Mutating a nanobody against a bacterial DUF6575 domain-containing protein

The target is a bacterial DUF6575 domain-containing protein: MQEIVGYPLDNFSLNLRDIVDLIYFEGPLLTLFENEYGDSYLYYWCDVDEQCNRWLVFRVTRKTLRFYVTQKLSLRELIVNPVDGFLYSIELDDELQCQRCCLIQPPNLPPKYIPAVDSYYDFSKLDPEETEAKGLLLEKIWDEKHELSDLLTKLFDKPPLEMIDEPSLA

The starting nanobody, numbered sequentially along its chain, is: EVQLVESGGGLVQPGGSLRLSCVGSGRTLSNYLLGWYRQAPGQEPEFLARITPSDTTFYADSVKGRFTISRDLAKSTVYLQMDYLKPEDTAVYYCNAFDRGSGDDAWGQGTQVTVSS

Every structure and binding effect described here is computed, and none is measured.

1. In which direction does Gly103→Arg push predicted binding? Sharply downward from the starting design, our running best. This CDR3 glycine only grazes the target's Tyr121, and with arginine the nanobody has no reliable placement. The loop may need glycine's small size or flexibility.

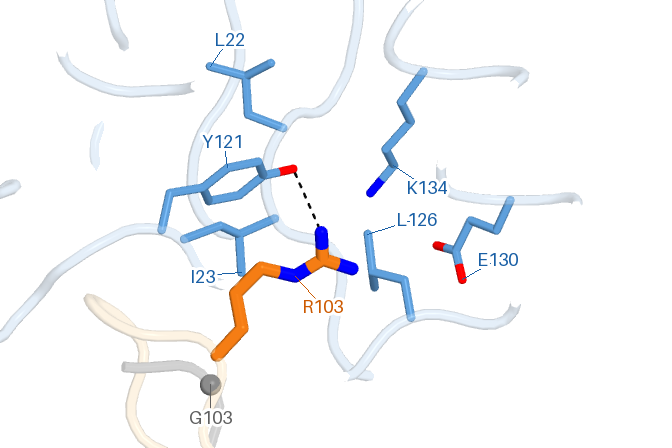
Gly103→Arg near target Ile23 and Tyr121, with the old side chain gray, the new one orange and target residues blue. Throughout, dashed lines are the polar contacts of just the one model drawn; the text counts only contacts that most of the models share.

2. Is modelled binding tighter, looser or the same with Gly103→Tyr? Much looser. An aromatic ring might seem a natural partner for the target's Tyr121, but again no dependable complex emerges. Two chemically different large residues fare alike, which points to bulk or backbone shape more than charge.

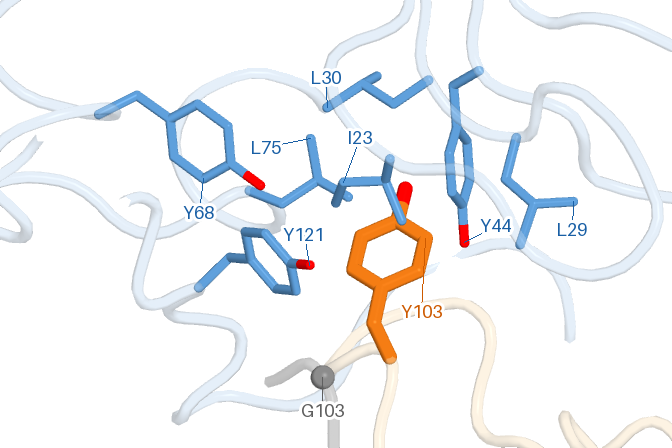
Gly103→Tyr with target Ile23, Leu29, Tyr44 and Tyr121.

3. Is Ser54→Asp expected to enhance or reduce affinity? To reduce it greatly. In CDR2, Ser54 hydrogen-bonds to the target's Asp47 and rests against its Lys112. The mutant cannot be placed with confidence, plausibly because it trades a hydrogen-bond donor for a negative charge beside Asp47.

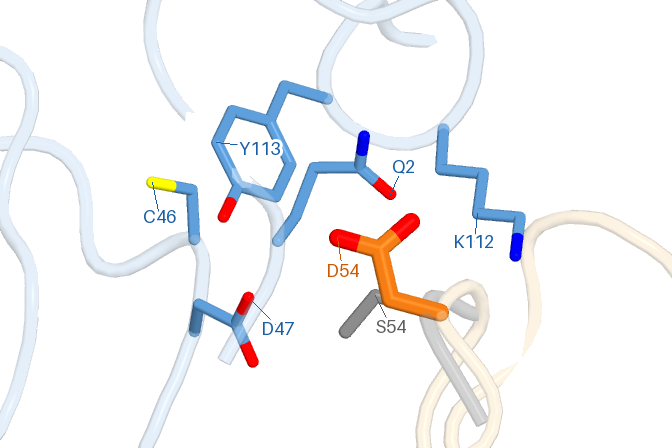
Ser54→Asp laid onto the earlier design's pose, with target Asp47 and Lys112.

4. Would swapping the running best for the Ser54→Ile variant improve predicted binding? No, it is a setback. Isoleucine touches the target's Asp47 and Lys112 but cannot supply serine's hydrogen bond, and some CDR3 contacts shift too. Both replacements suggest that the hydroxyl matters.

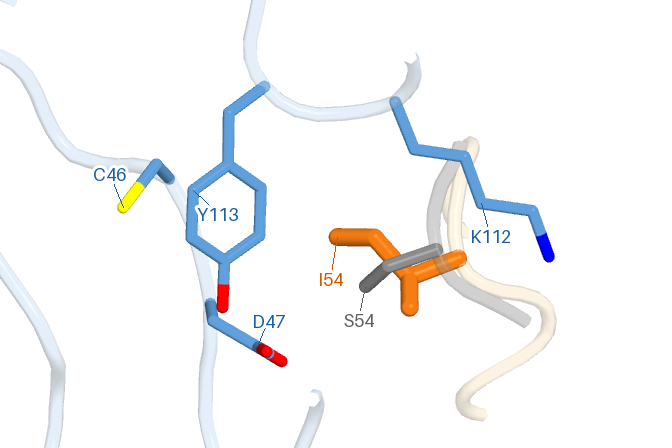
Ser54→Ile with target Asp47 and Lys112.

5. Should the Ser102→Glu variant bind worse than the running best? Yes, far worse in the prediction. Ser102, in CDR3, skims the target loop from Asp118 to Asp122, and glutamate leaves the binding arrangement uncertain. A longer, acidic side chain probably sits badly among those aspartates.

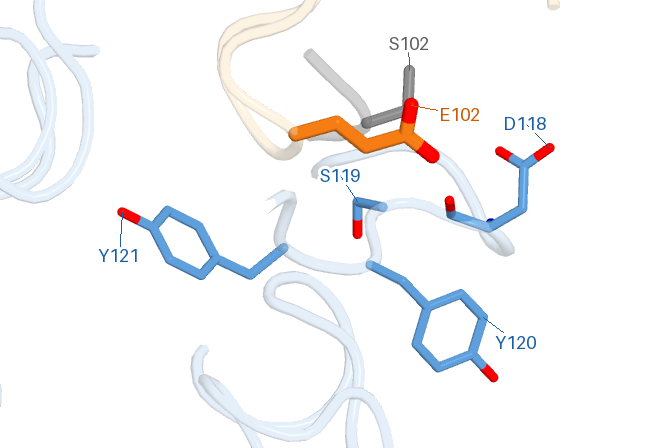
Ser102→Glu with target Asp118, Ser119, Tyr120 and Tyr121.

6. Is there any predicted benefit from Pro53→Glu? None, it is a liability. This CDR2 proline only brushes the target's Lys112, and glutamate does likewise, forming no salt bridge. Contacts appear in CDR3, so the contacts do not explain the decline. Proline may help hold the loop's shape.

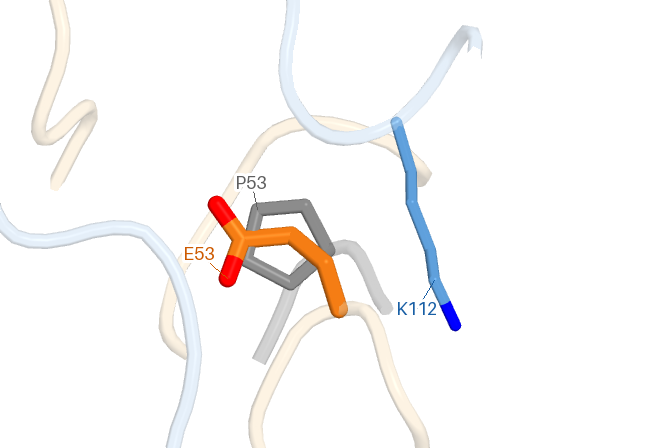
Pro53→Glu with target Lys112.

7. Which way does Leu33→Trp move computed binding? Steeply downward. Leu33, in CDR1, lies against the target's Trp45, whereas the mutant finds no convincing fit. Both side chains are hydrophobic, so the likely trouble is a lack of room for the larger one.

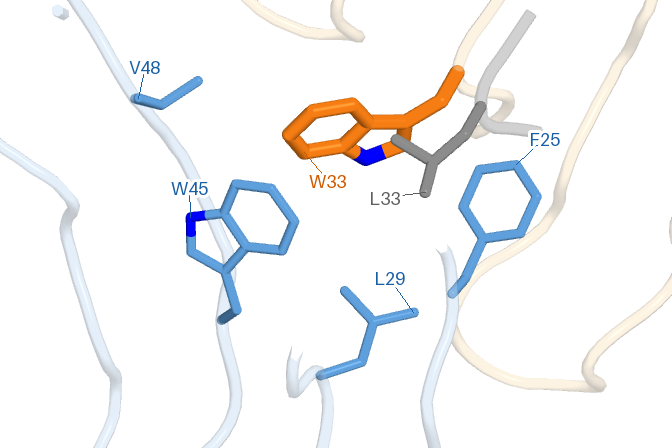
Leu33→Trp with target Phe25, Leu29, Trp45 and Val48.

8. What is the predicted verdict on Ser102→Ile: tighter, looser or the same? Looser. Isoleucine presses on the target's Asp118 and Ser119, which serine only skims. Meanwhile the nanobody's Arg50 leaves target Phe25, and its Arg100 changes backbone partners. Taken with the glutamate result, this suggests that the polar target loop suits a small, neutral neighbor.

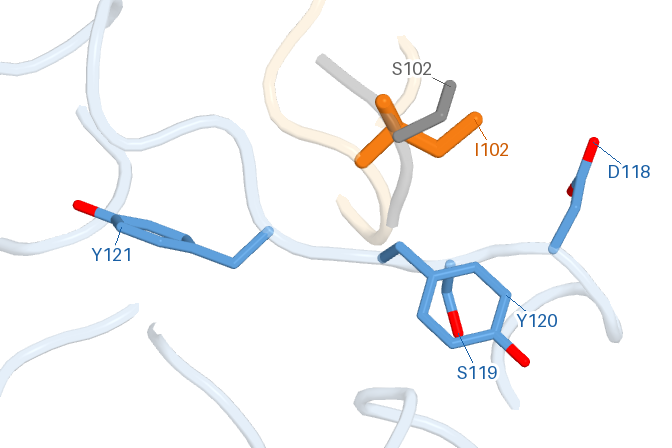
Ser102→Ile with target Asp118, Ser119 and Tyr121.

9. Should we expect Pro53→Arg to raise or lower affinity? To lower it substantially. Proline's faint contact with the target's Lys112 gives way to a complex too uncertain to interpret. Since either charge does harm, losing proline's rigidity may be the shared cost, with repulsion from Lys112 perhaps adding to it here.

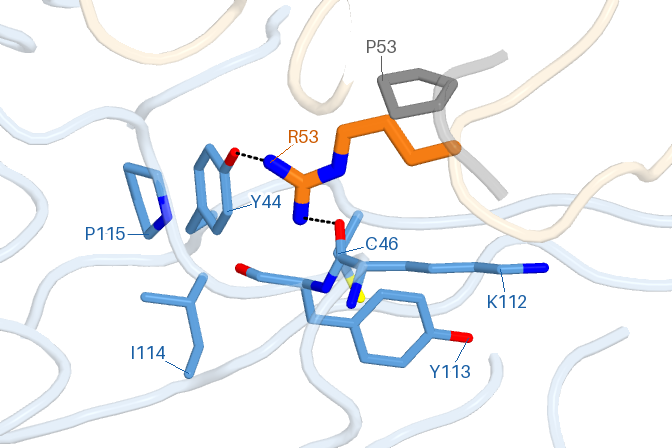
Pro53→Arg with target Tyr44, Cys46 and Lys112.

10. Would adopting Thr56→Ser improve modelled binding? Yes, and this candidate becomes the running best. Like threonine, the CDR2 serine hydrogen-bonds to the target's Asp47 and the backbone of Val48, and still touches Val48. The nanobody's Thr52 now also meets target Trp45. Shedding a methyl group while keeping the hydroxyl may let the loop settle closer.

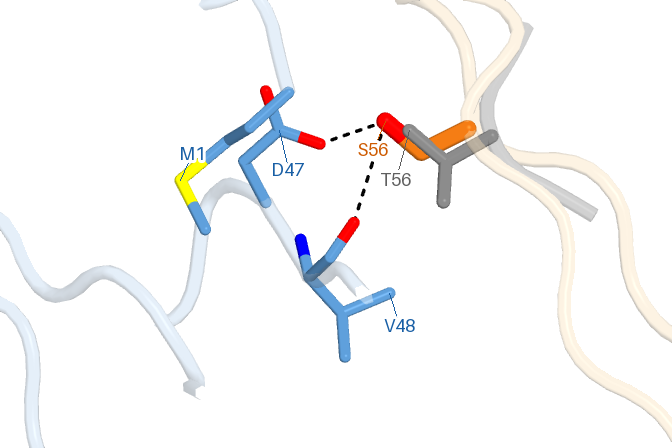
Thr56→Ser with target Asp47 and Val48.

11. Is the Phe58→Ile variant predicted to bind worse than the running best? No, it should bind better, and the mutation joins Ser56 in the running best. Either CDR2 side chain leans on the target's Val48, so the contacts do not account for the gain. A compact, branched residue may simply fit against valine better than a flat ring.

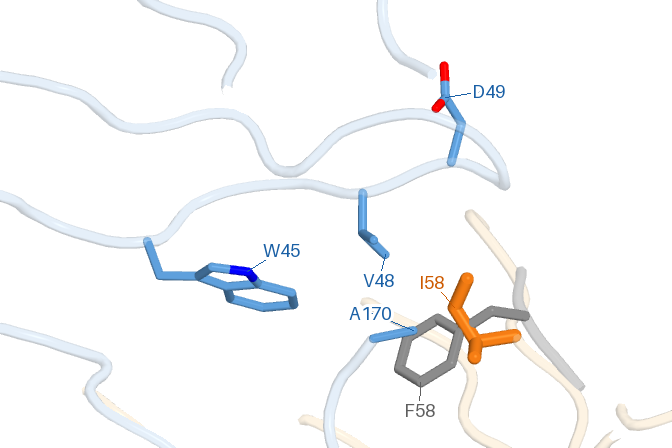
Phe58→Ile with target Trp45 and Val48.

12. Does Arg100→Gln bring any predicted benefit? No benefit and no harm, so arginine stays. Glutamine preserves this CDR3 residue's contacts with the target's Leu29 and Tyr44 and its hydrogen bond to the Trp45 backbone, and adds contact with Trp45. Reach and a hydrogen-bond donor seem to count for more than positive charge.

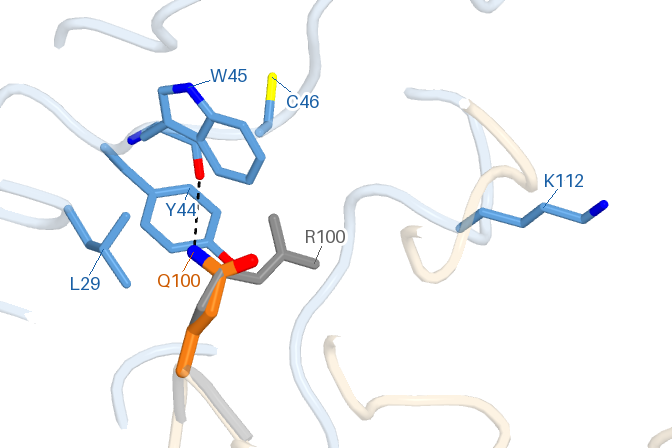
Arg100→Gln with target Leu29, Tyr44 and Trp45.

13. In which direction does Arg27→Phe send predicted binding? Far downward. Arg27, in CDR1, forms a salt bridge with the target's Asp118, while phenylalanine makes no lasting contact. The nanobody's Arg100 also loses its hold on target Leu29 and the Trp45 backbone, finding other contacts nearby. The charge pair probably anchors this part of the interface.

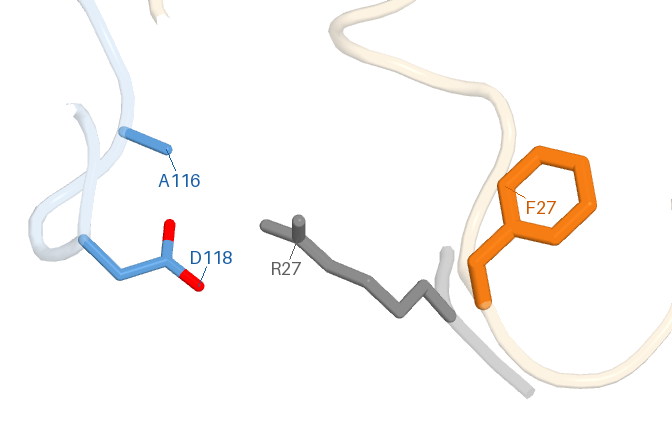
Arg27→Phe with target Ala116 and Asp118.

14. Does Thr52→Ile make computed binding tighter, looser or the same? Tighter, and it is carried forward with Ser56 and Ile58. This CDR2 position keeps its contact with the target's Trp45 and now reaches Asp47 too. A larger nonpolar side chain plausibly covers the tryptophan better. The nanobody's Arg71 also no longer lies close to target Lys112, which may ease repulsion.

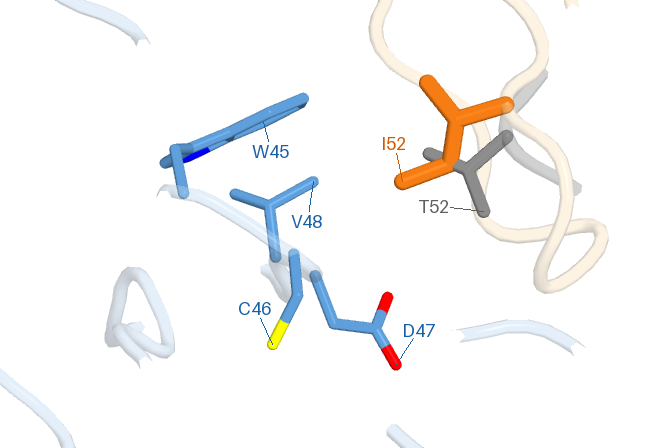
Thr52→Ile with target Trp45 and Asp47.

15. On this updated running best, is Gly103→Tyr expected to enhance or reduce affinity? To reduce it greatly. Where glycine hardly meets the target's Tyr121, tyrosine contacts Ile23 and Lys125 and hydrogen-bonds to the Tyr24 backbone, while its own backbone bonds to Lys125. These additions do not explain the loss, which again suggests that CDR3 needs glycine to sit properly.

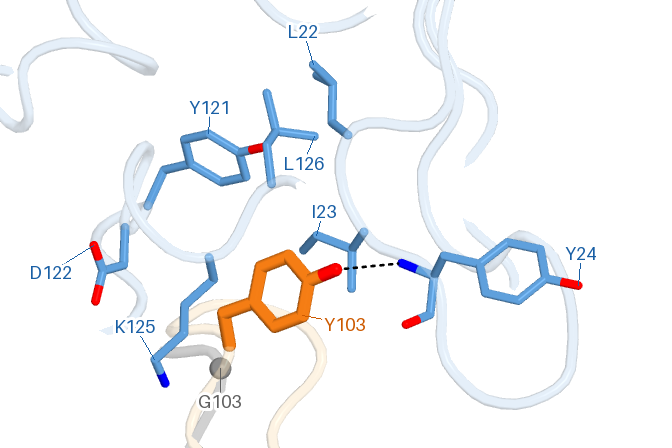
Gly103→Tyr with target Ile23, Tyr24, Tyr121 and Lys125.

16. Would switching to the Arg100→Leu variant improve predicted binding? No, it is a large setback. Leucine still touches the target's Leu29 but loses Tyr44 and the hydrogen bond to the Trp45 backbone. The nanobody's Asp104 also comes near the like-charged target Asp122. Glutamine's tolerance here suggests that the missing polar tip matters more than the missing charge.

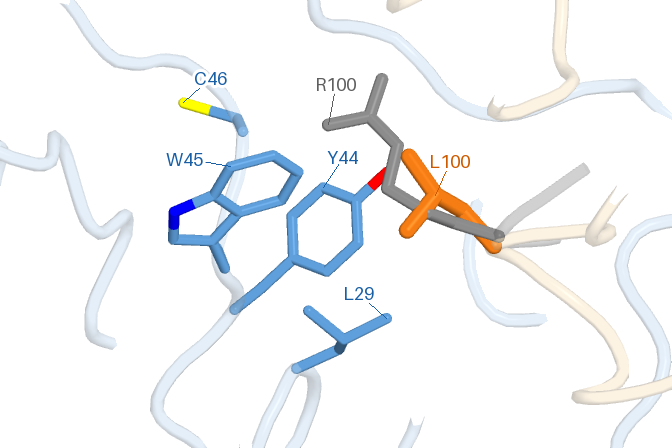
Arg100→Leu with target Leu29, Tyr44 and Trp45.

17. Should the Phe98→Met variant bind worse than the running best? Yes, it is predicted to be weaker. In CDR3, Phe98 spans the target's Ile23, Phe25 and Leu29. Methionine misses Ile23, and the nanobody's Arg100 slips off Leu29. Despite new contacts elsewhere, a flexible chain seems to cover this hydrophobic patch less well than a broad ring.

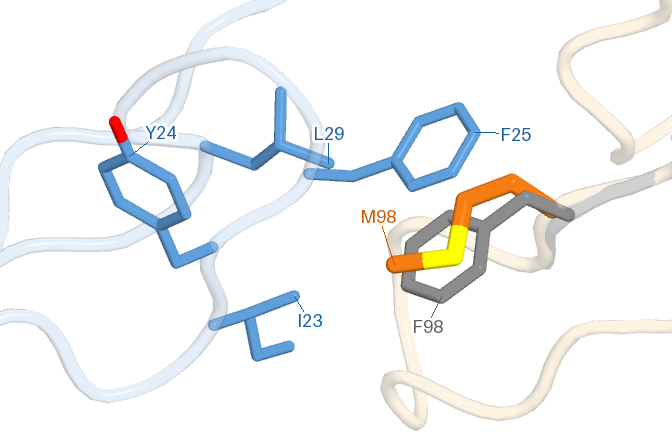
Phe98→Met with target Ile23, Phe25 and Leu29.

The best design overall carries Thr52→Ile/Thr56→Ser/Phe58→Ile, all in CDR2. It is predicted to bind far better than the start, with a confidently modelled interface.

Its sequence is: EVQLVESGGGLVQPGGSLRLSCVGSGRTLSNYLLGWYRQAPGQEPEFLARIIPSDSTIYADSVKGRFTISRDLAKSTVYLQMDYLKPEDTAVYYCNAFDRGSGDDAWGQGTQVTVSS

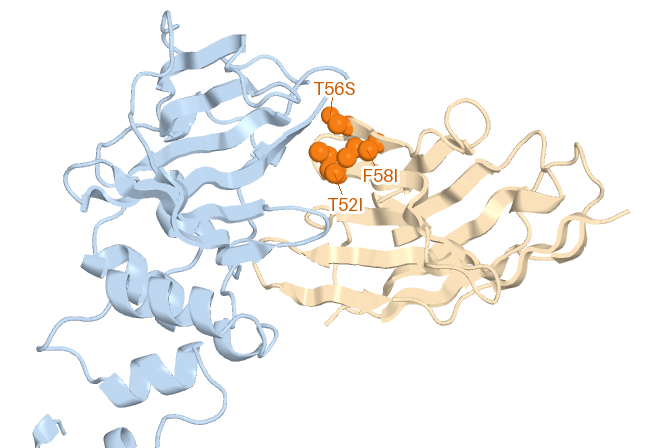
The final complex, with the target pale blue, the nanobody pale orange and the side chains that differ from the start as orange spheres.

The predictions favor a close-fitting CDR2 along the target's Trp45, Asp47 and Val48. That means isoleucine at nanobody positions 52 and 58, serines at 54 and 56 to hydrogen-bond with Asp47, and proline kept at 53. Nearby, the nanobody's Leu33 supplies a moderately sized hydrophobic partner for Trp45.

In CDR3 they favor aromatic Phe98 over the target's Ile23, Phe25 and Leu29, and a long hydrogen-bond donor at 100, arginine or glutamine, to reach the Trp45 backbone. In CDR1 they favor positive Arg27 opposite target Asp118. The nanobody's Asp55 pairs with target Lys112, and its framework Tyr37 hydrogen-bonds to Glu26, though neither position is varied here.

The changes to avoid, by these predictions, are extra bulk at nanobody positions 33, 102 and 103, acidic side chains facing the target's aspartates, charged replacements for Pro53, and hydrophobic residues that remove the polar bonds at 27, 54 or 100.